# Side-chain changes in a minibinder against Babesia TRM112

An arginine just after the initial methionine marks one edge of this site on the multifunctional methyltransferase subunit TRM112 from Babesia. Beside it lies a hydrophobic surface, which a helical minibinder of 66 residues is modelled to cover. All structures and shifts in binding described here are predictions, not measurements.

Target sequence: MRLITHNLIMCNTDKCVGGYPLRISLSIEDNACKTEPQVLNPQFIRKIIKRMDYPVLVEAAKSIGLQLPSTYSEEDLEDEKFIAHIHHCILEFHVLEATMQCPKCDRVYKVSKGIPNMLHVESVD

Starting binder: NSEKIRELFNKMLEKFEDSDVSEDYIPFIALVFEELAKGGEGSEDFEEFERVFERFFERILKRFLQ

Backbone model:
């Protein structure tokens, strides 16, 4: 699971509509995450960051051991280092094994093999 | 469920192409849907998966229309 996906998902149980964001807890396993190189498209990153909930992205990055500045300016959007770091955090870093917890109803979702299971009932039982 | 998941994915992409969402966002949205759609491969209740997936689609669509 990449943080681009995490920024868009929310709790979706019958009892909890729109619990957001889901709190990520990485597994303690050695292979809980990986980095896969992706071709950087700076113009794409500049567009996408404006569509993301940035405070949520900052907190999610922190929870998986990445760092982002708490805010950004228009000057940062022209900073190649900032753009490359956003690209790394949202597209290159993969959460492989984790749990995610709804802040409204405490329901736990599982990330397994990099796939968020928003409905896999077997992981609940 | 592989065939049903592929049909669901294509249906969602077609809806984005028919919307006022910029074409520039389609590759990004496709990456997100690909990750979410994989969660349905082992599902015994595909109809429930489909309903939840469509709900995520509607929320994602609203974010990119603004």
């Amino acid at each position: 699971m990449r943080l681009i996906t995490h920024n868009l998902i929310m709790c979706n149980t019958d009892k909890c509509v729109g619990g957001y964001p889901l709190r990520i807890s990485l597994s303690i396993e050695d292979n809980a995450c990986k980095t896969e190189p992706q071709v950087l498209n700076p113009q794409f990153i500049r567009k996408i960051i404006k569509r993301m909930d940035y405070p949520v992205l900052v907190e999610a990055a922190k929870s998986i051991g990445l760092q982002l500045p708490s805010t950004y300016s228009e000057e940062d959007l022209e900073d190649e280092k900032f753009i490359a770091h956003i690209h790394h955090c949202i597209l290159e870093f993969h959460v492989l094994e984790a749990t995610m917890q709804c802040p409204k109803c405490d329901r736990v979702y599982k990330v397994s093999k990099g796939i968020p299971n928003m409905l896999h009932v077997e992981s609940v039982d | 469920n592989s065939e049903k998941i592929r049909e669901l994915f294509n249906k969602m992409l077609e809806k984005f192409e028919d919307s006022d969402v910029s074409e520039d966002y389609i590759p990004f949205i496709a990456l997100v849907f690909e990750e979410l759609a994989k969660g349905g491969e082992g599902s015994e209740d595909f109809e429930e998966f489909e309903r939840v997936f469509e709900r995520f689609f509607e929320r994602i669509l609203k974010r990119f229309l603004q």

Binder helices 2 and 3 form the interface. Each candidate alters the current lead, initially the starting binder, and its changes are carried forward only where stated.

## 1. Positions 31, 35, 36 and 66

Valine in place of both Leu31 and Leu36, methionine in place of Glu35 and asparagine in place of Gln66 are predicted to impair binding. Glu35, in helix 2, forms a salt bridge with target Arg2 and hydrogen bonds with its backbone and Thr5; methionine merely rests against target Met1. Both valines lose packing, so the cause may be shared.

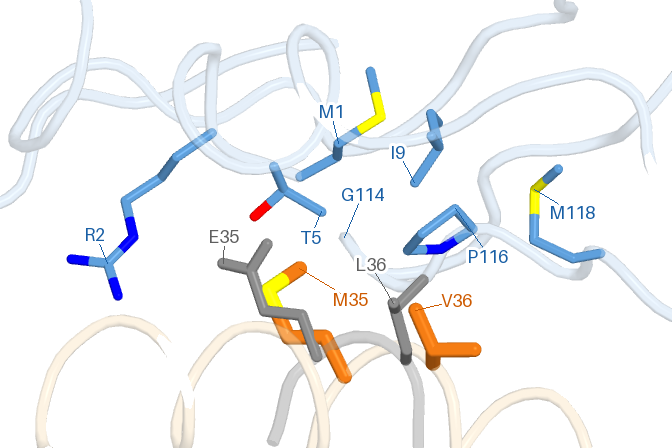
Methionine in place of Glu35 and valine in place of Leu36 (old side chains gray, new orange), near target Arg2, Thr5 and Ile9 (blue). Dashes in these pictures mark polar contacts in a single prediction; the text follows the consensus of the predictions, so the two can differ.

## 2. Position 66

With serine in place of Gln66, predicted affinity is essentially unchanged. The terminal residue gives up a backbone hydrogen bond to target Arg51, which therefore seems dispensable. The current lead keeps glutamine.

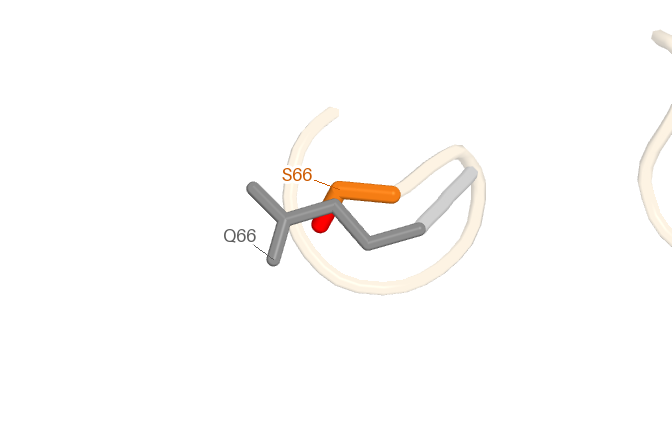
Serine in place of Gln66, with the old binder superposed on the new pose.

## 3. Position 35

Arginine in place of Glu35 is predicted to diminish binding greatly. The binder can no longer be placed reliably. A likely reason is that a positive charge now faces target Arg2, where a carboxylate supplied both attraction and hydrogen-bond acceptors.

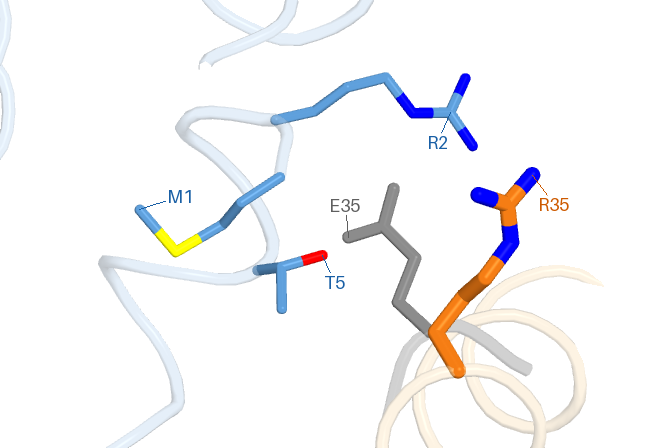
Arginine in place of Glu35, with target Met1, Arg2 and Thr5.

## 4. Positions 22 and 39

Aspartate in place of Ser22 and isoleucine in place of Gly39 are predicted to improve binding. Loop position 22, previously without a steady partner, forms a salt bridge with target Lys47. In helix 2, where glycine only grazed the surface, isoleucine lies against target Pro116, Met118 and Leu119. Either charge pairing or hydrophobic burial could account for the gain, and both changes enter the current lead.

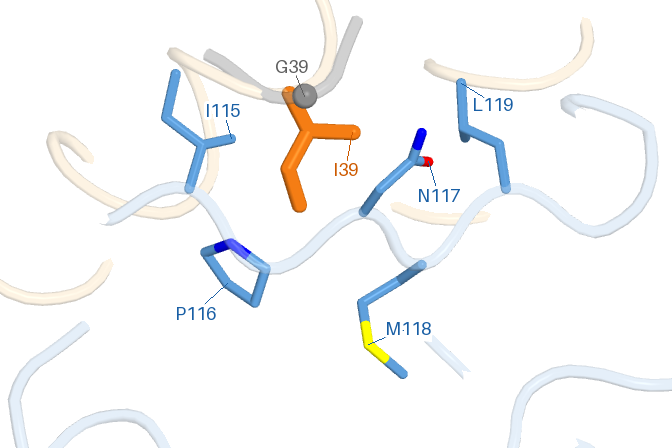
Isoleucine in place of Gly39, with target Pro116, Met118 and Leu119.

## 5. Positions 32, 35, 51 and 66

With leucine in place of both Val32 and Glu35, alanine in place of binder Arg51 and lysine in place of Gln66, predicted affinity falls steeply. No dependable arrangement of the complex emerges. Losing the Glu35 bonds is a plausible cause, although leucine might also crowd the space Val32 fills against target Ile4, Thr5 and Leu8.

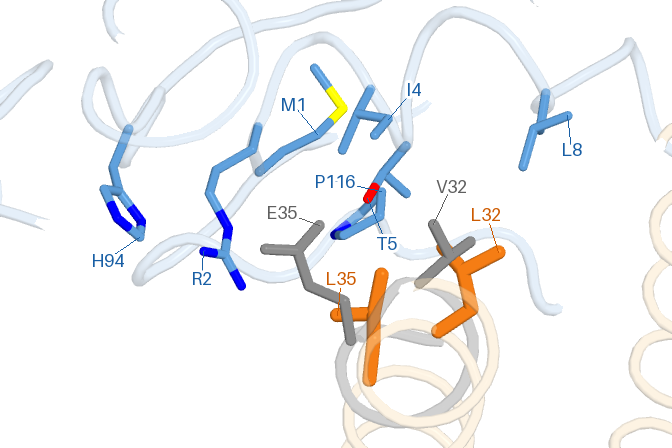
Leucine in place of both Glu35 and Val32, with target Arg2, Ile4, Thr5 and Leu8.

## 6. Positions 24 and 31

Asparagine in place of Asp24 and phenylalanine in place of Leu31 are predicted to impair binding severely. The neutral amide trades a salt bridge with target Lys47 for contact with target Arg51. The ring reaches target Arg2, Ile4 and Leu91, yet binder Tyr25 leaves target Ile48. Lost charge, excess bulk in helix 2 or both may outweigh the added packing.

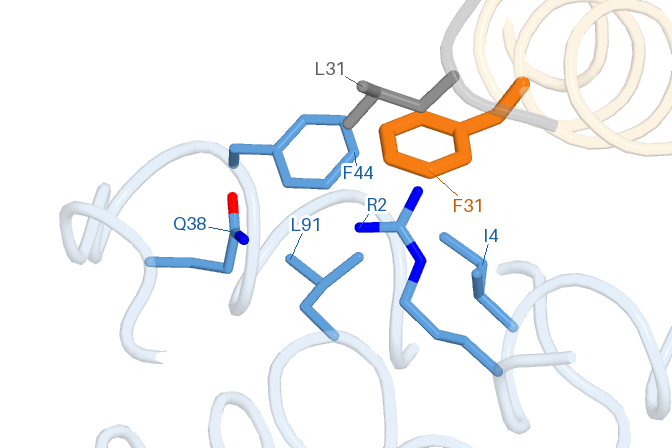
Phenylalanine in place of Leu31, with target Arg2, Ile4 and Leu91.

## 7. Positions 32, 39, 55 and 59

Serine in place of Val32, glutamate in place of Ile39, alanine in place of Arg55 and glutamine in place of Arg59 make predicted affinity fall sharply. Serine hydrogen-bonds to target Thr5 but abandons Ile4 and Leu8, glutamate leaves the patch isoleucine covered, and alanine cannot bond to target Asn12 or Asp14. The binder shifts, perhaps because polar groups now face hydrophobic surfaces.

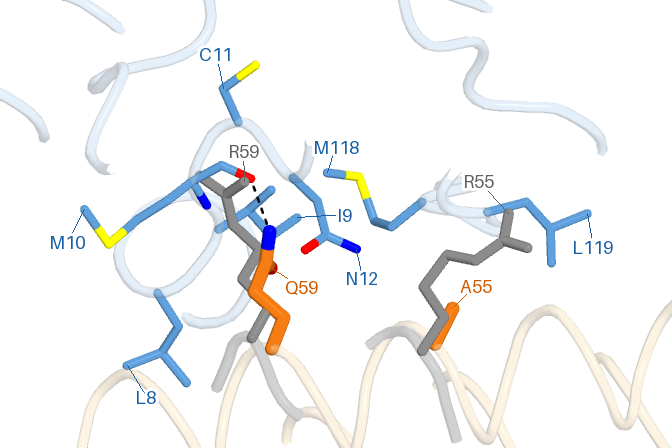
Glutamine in place of Arg59 and alanine in place of Arg55, near target Met10 and Asn12, with the old binder superposed on the new pose.

## 8. Position 24

Leucine in place of Asp24 is predicted to diminish binding. It still touches target Lys47 but cannot form the salt bridge, suggesting that charge matters more here than contact alone.

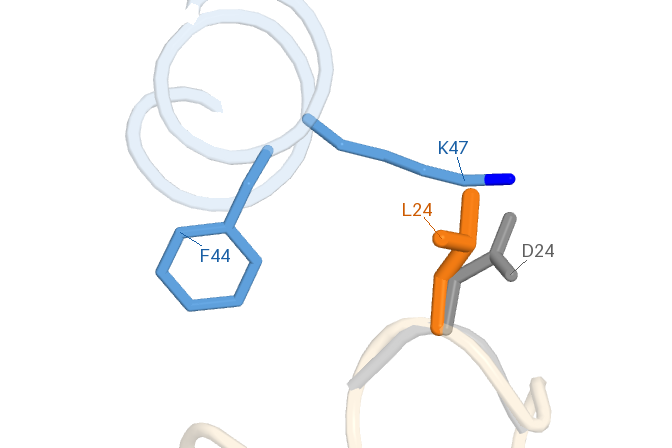
Leucine in place of Asp24, with target Phe44 and Lys47.

## 9. Positions 28, 35, 56 and 66

This candidate has glutamine in place of Phe28, tyrosine in place of Glu35, tryptophan in place of Phe56 and glutamate in place of Gln66. Predicted affinity falls greatly, and the binder's placement is too uncertain to assign contacts. Removing the Glu35 carboxylate along with the Phe28 ring, which covered target Ile4, Phe44, Ile48 and Leu91, probably contributes.

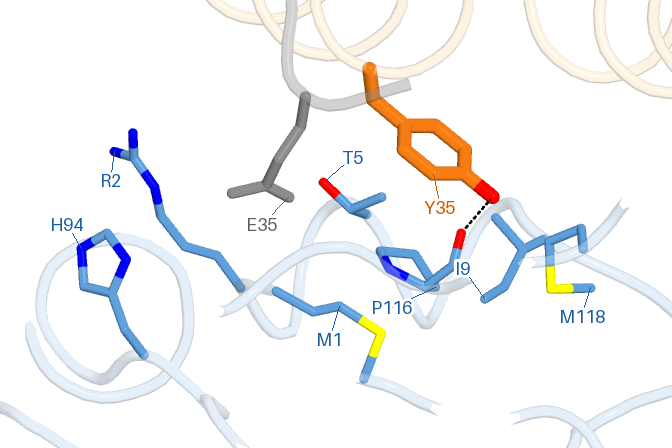
Tyrosine in place of Glu35, with target Met1, Arg2 and Thr5.

## 10. Positions 44, 45, 52 and 63

Alanine in place of Glu44, asparagine in place of Asp45, tyrosine in place of Val52 and lysine in place of Arg63 are predicted to boost binding. Neither loop position, 44 or 45, engages the target steadily. In helix 3, tyrosine adds target Met118 to existing contacts with Asn12 and Leu119, while lysine stays against target Leu8 but loses the hydrogen bonds to Asn7. The broader aromatic surface may help, though its effect is not isolated. All four changes join the current lead.

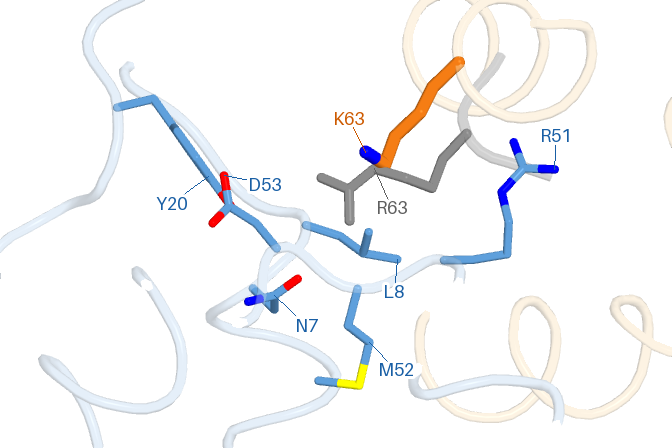
Lysine in place of Arg63, with target Asn7, Leu8 and Arg51.

## 11. Positions 38 and 48

With arginine in place of both Lys38 and Glu48, predicted affinity falls steeply. Position 38 still meets target Ile115. Position 48, in helix 3, keeps its hydrogen bond to the backbone of target His120 but stops packing against that residue and Leu119, making the charge reversal the likelier cause.

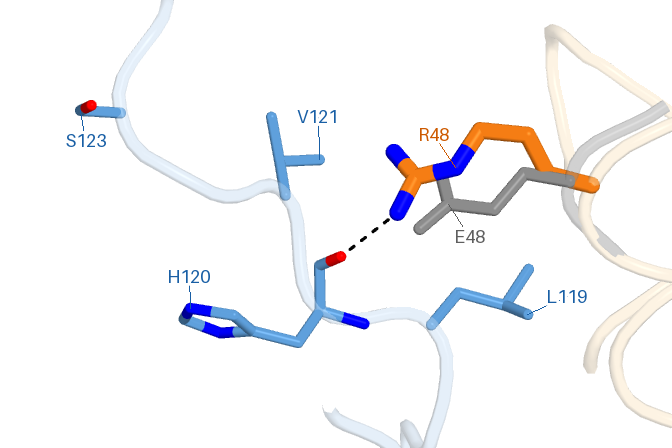
Arginine in place of Glu48, with target Leu119, His120 and Val121.

## 12. Positions 28 and 35

Alanine in place of Phe28 and aspartate in place of Glu35 are predicted to impair binding. The shorter acid preserves the bonds to target Arg2 and Thr5. Alanine still touches target Phe44 and Ile48 but cannot reach Ile4 or Leu8, which probably leaves this hydrophobic surface poorly covered.

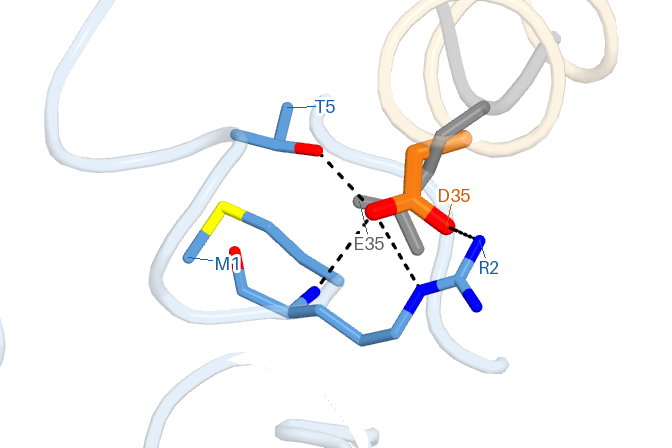
Aspartate in place of Glu35, with target Met1, Arg2 and Thr5.

## 13. Position 36

Histidine in place of Leu36 is predicted to diminish binding drastically. Leucine sits against target Thr5 and Ile9, whereas the flat, polar ring hardly meets either. Binder Phe28 and Leu31 also lose contacts, suggesting that the poor fit disturbs the seating of helix 2.

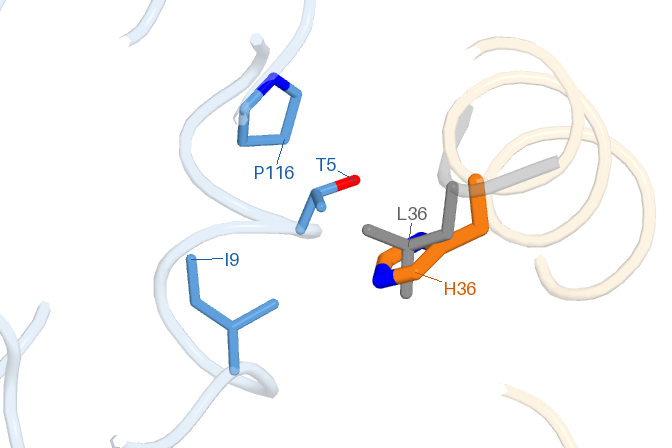
Histidine in place of Leu36, with target Thr5, Ile9 and Pro116.

## 14. Position 31

With isoleucine in place of Leu31, predicted affinity rises. The side chain retains target Phe44 and adds Leu91. Since the two residues are isomers, the benefit probably comes from shape, extending hydrophobic contact without extra bulk. This candidate becomes the current lead.

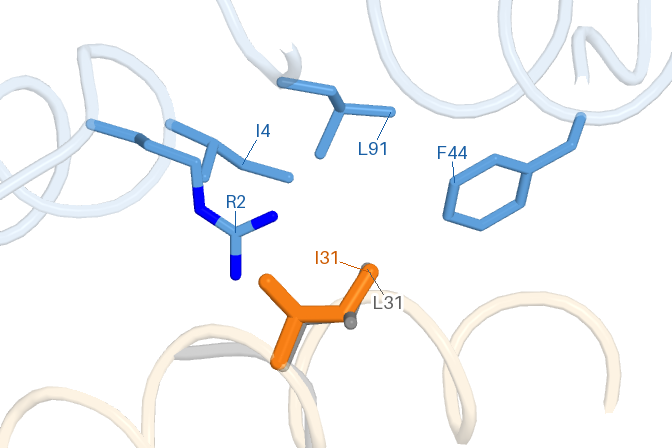
Isoleucine in place of Leu31, with target Phe44 and Leu91.

## 15. Positions 24 and 35

Leucine in place of Asp24 and aspartate in place of Glu35 are predicted to impair binding severely. The salt bridge from position 24 to target Lys47 disappears again. Asp35 still pairs with target Arg2 but misses its backbone, which may explain a larger loss than in candidate 8, although the lead also differs.

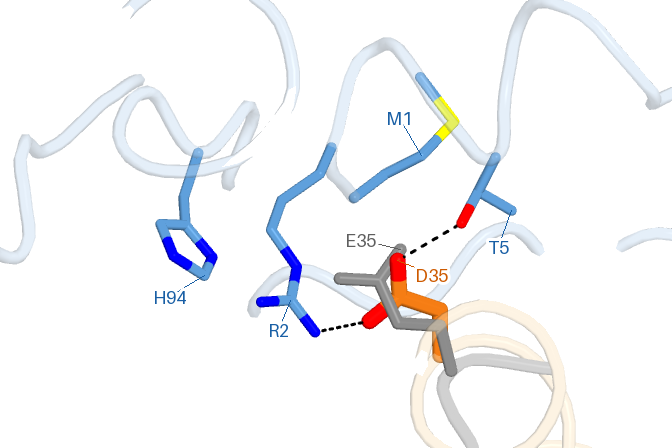
Aspartate in place of Glu35, with target Arg2, Thr5 and His94.

## 16. Positions 38 and 51

Given proline in place of Lys38 and lysine in place of binder Arg51, predicted affinity falls. Proline maintains contact with target Ile115, and binder position 51 remains unengaged. Elsewhere, Leu36 loses target Ile9 and Glu48 loses target His120, possibly because proline, lacking a backbone amide hydrogen, distorts helix 2.

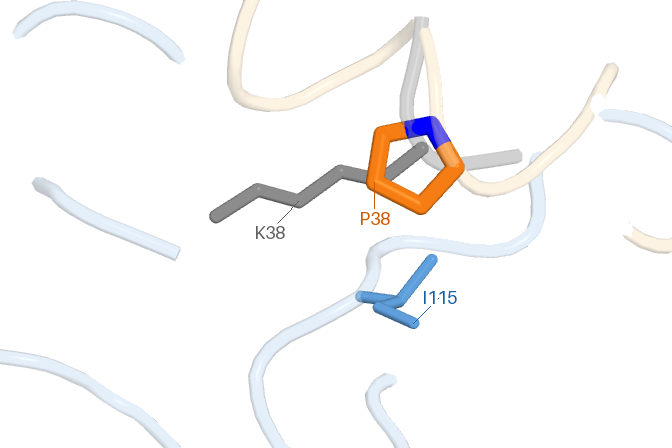
Proline in place of Lys38, with target Ile115.

## 17. Position 28

Alanine in place of Phe28 is predicted to diminish binding greatly. Its contacts with target Ile4 and Leu8 vanish, and binder Pro27 and Ile31 both part from target Phe44. This single change suggests that the ring fills the hydrophobic centre and also supports its neighbours' packing.

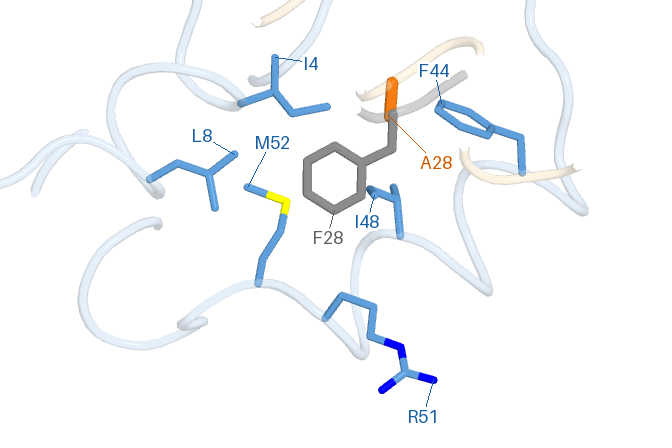
Alanine in place of Phe28, with target Ile4, Leu8, Phe44 and Ile48.

## 18. Positions 25, 27, 38 and 60

Tryptophan in place of Tyr25, asparagine in place of Pro27, valine in place of Lys38 and alanine in place of Ile60 are predicted to impair binding. Tryptophan retains target Arg51 but loses Lys47 and Ile48. Asparagine only skims target Phe44, alanine falls short of target Leu8, and valine stays on target Ile115. Packing thins in several places, so no change can be singled out.

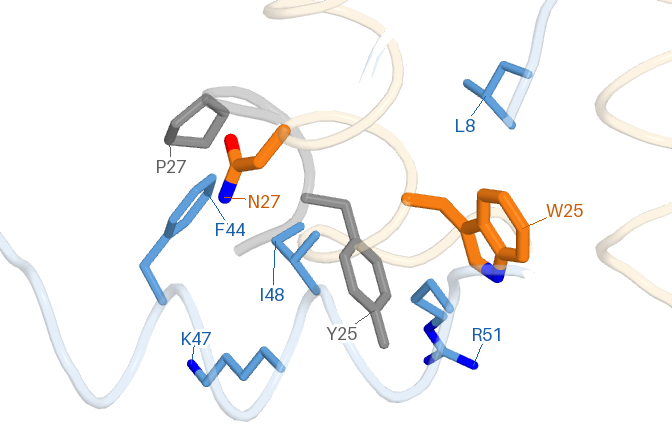
Tryptophan in place of Tyr25 and asparagine in place of Pro27, with target Phe44, Lys47, Ile48 and Arg51.

## 19. Positions 28 and 35

With alanine in place of Phe28 and aspartate in place of Glu35, now alongside Ile31, predicted affinity falls sharply. As in candidate 12, the acid keeps its bonds while alanine loses target Ile4 and Leu8. Candidate 17 indicates that alanine alone suffices for a large loss in this lead.

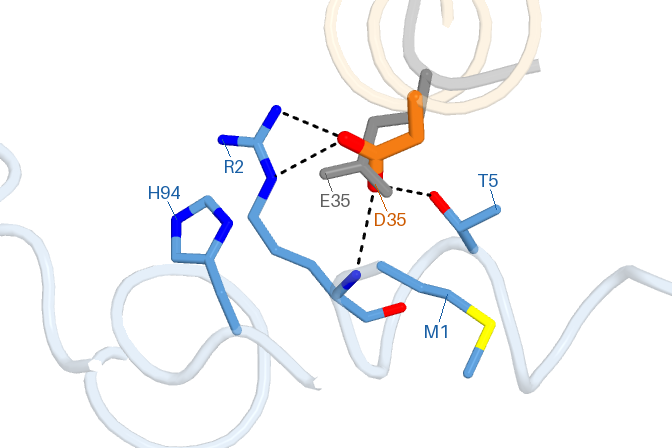
Aspartate in place of Glu35, with target Met1, Arg2, Thr5 and His94.

## What the predictions favor

The best design is candidate 14, which includes the changes from candidates 4 and 10. Its interface is modelled with confidence, and its predicted affinity is far above that of the starting binder.

Final binder: NSEKIRELFNKMLEKFEDSDVDEDYIPFIAIVFEELAKIGEGSANFEEFERYFERFFERILKKFLQ

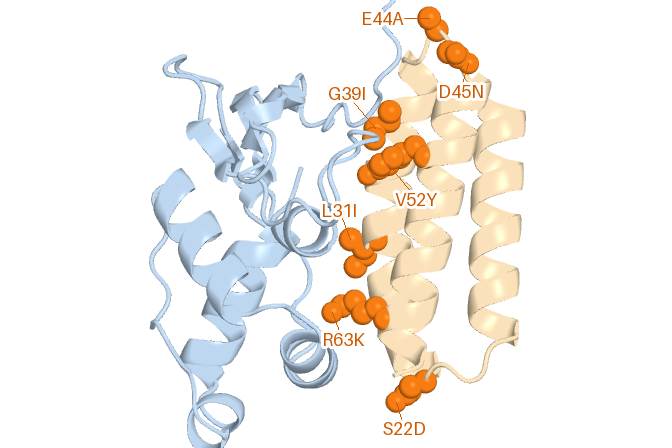
The final complex, with the target pale blue, the binder pale orange and side chains that differ from the start as orange spheres.

The predictions favor a closely fitted hydrophobic face on helix 2: a large ring at 28, isoleucine at 31 and leucine at 36. Valine at 32, isoleucine at 39 and tyrosines at 25 and, in helix 3, at 52 also appear suitable, though only combined changes support them.

Around this face, they favor acids: Glu35 for target Arg2 and Thr5, Asp24 and perhaps Asp22 for target Lys47, and probably Glu48 beside target His120. Position 66 tolerates serine. They argue against shrinking Phe28 to alanine, placing histidine at 36, and removing the negative charge at 24 or 35; less certainly, they also disfavor proline at 38 and polar side chains at 32 and 39.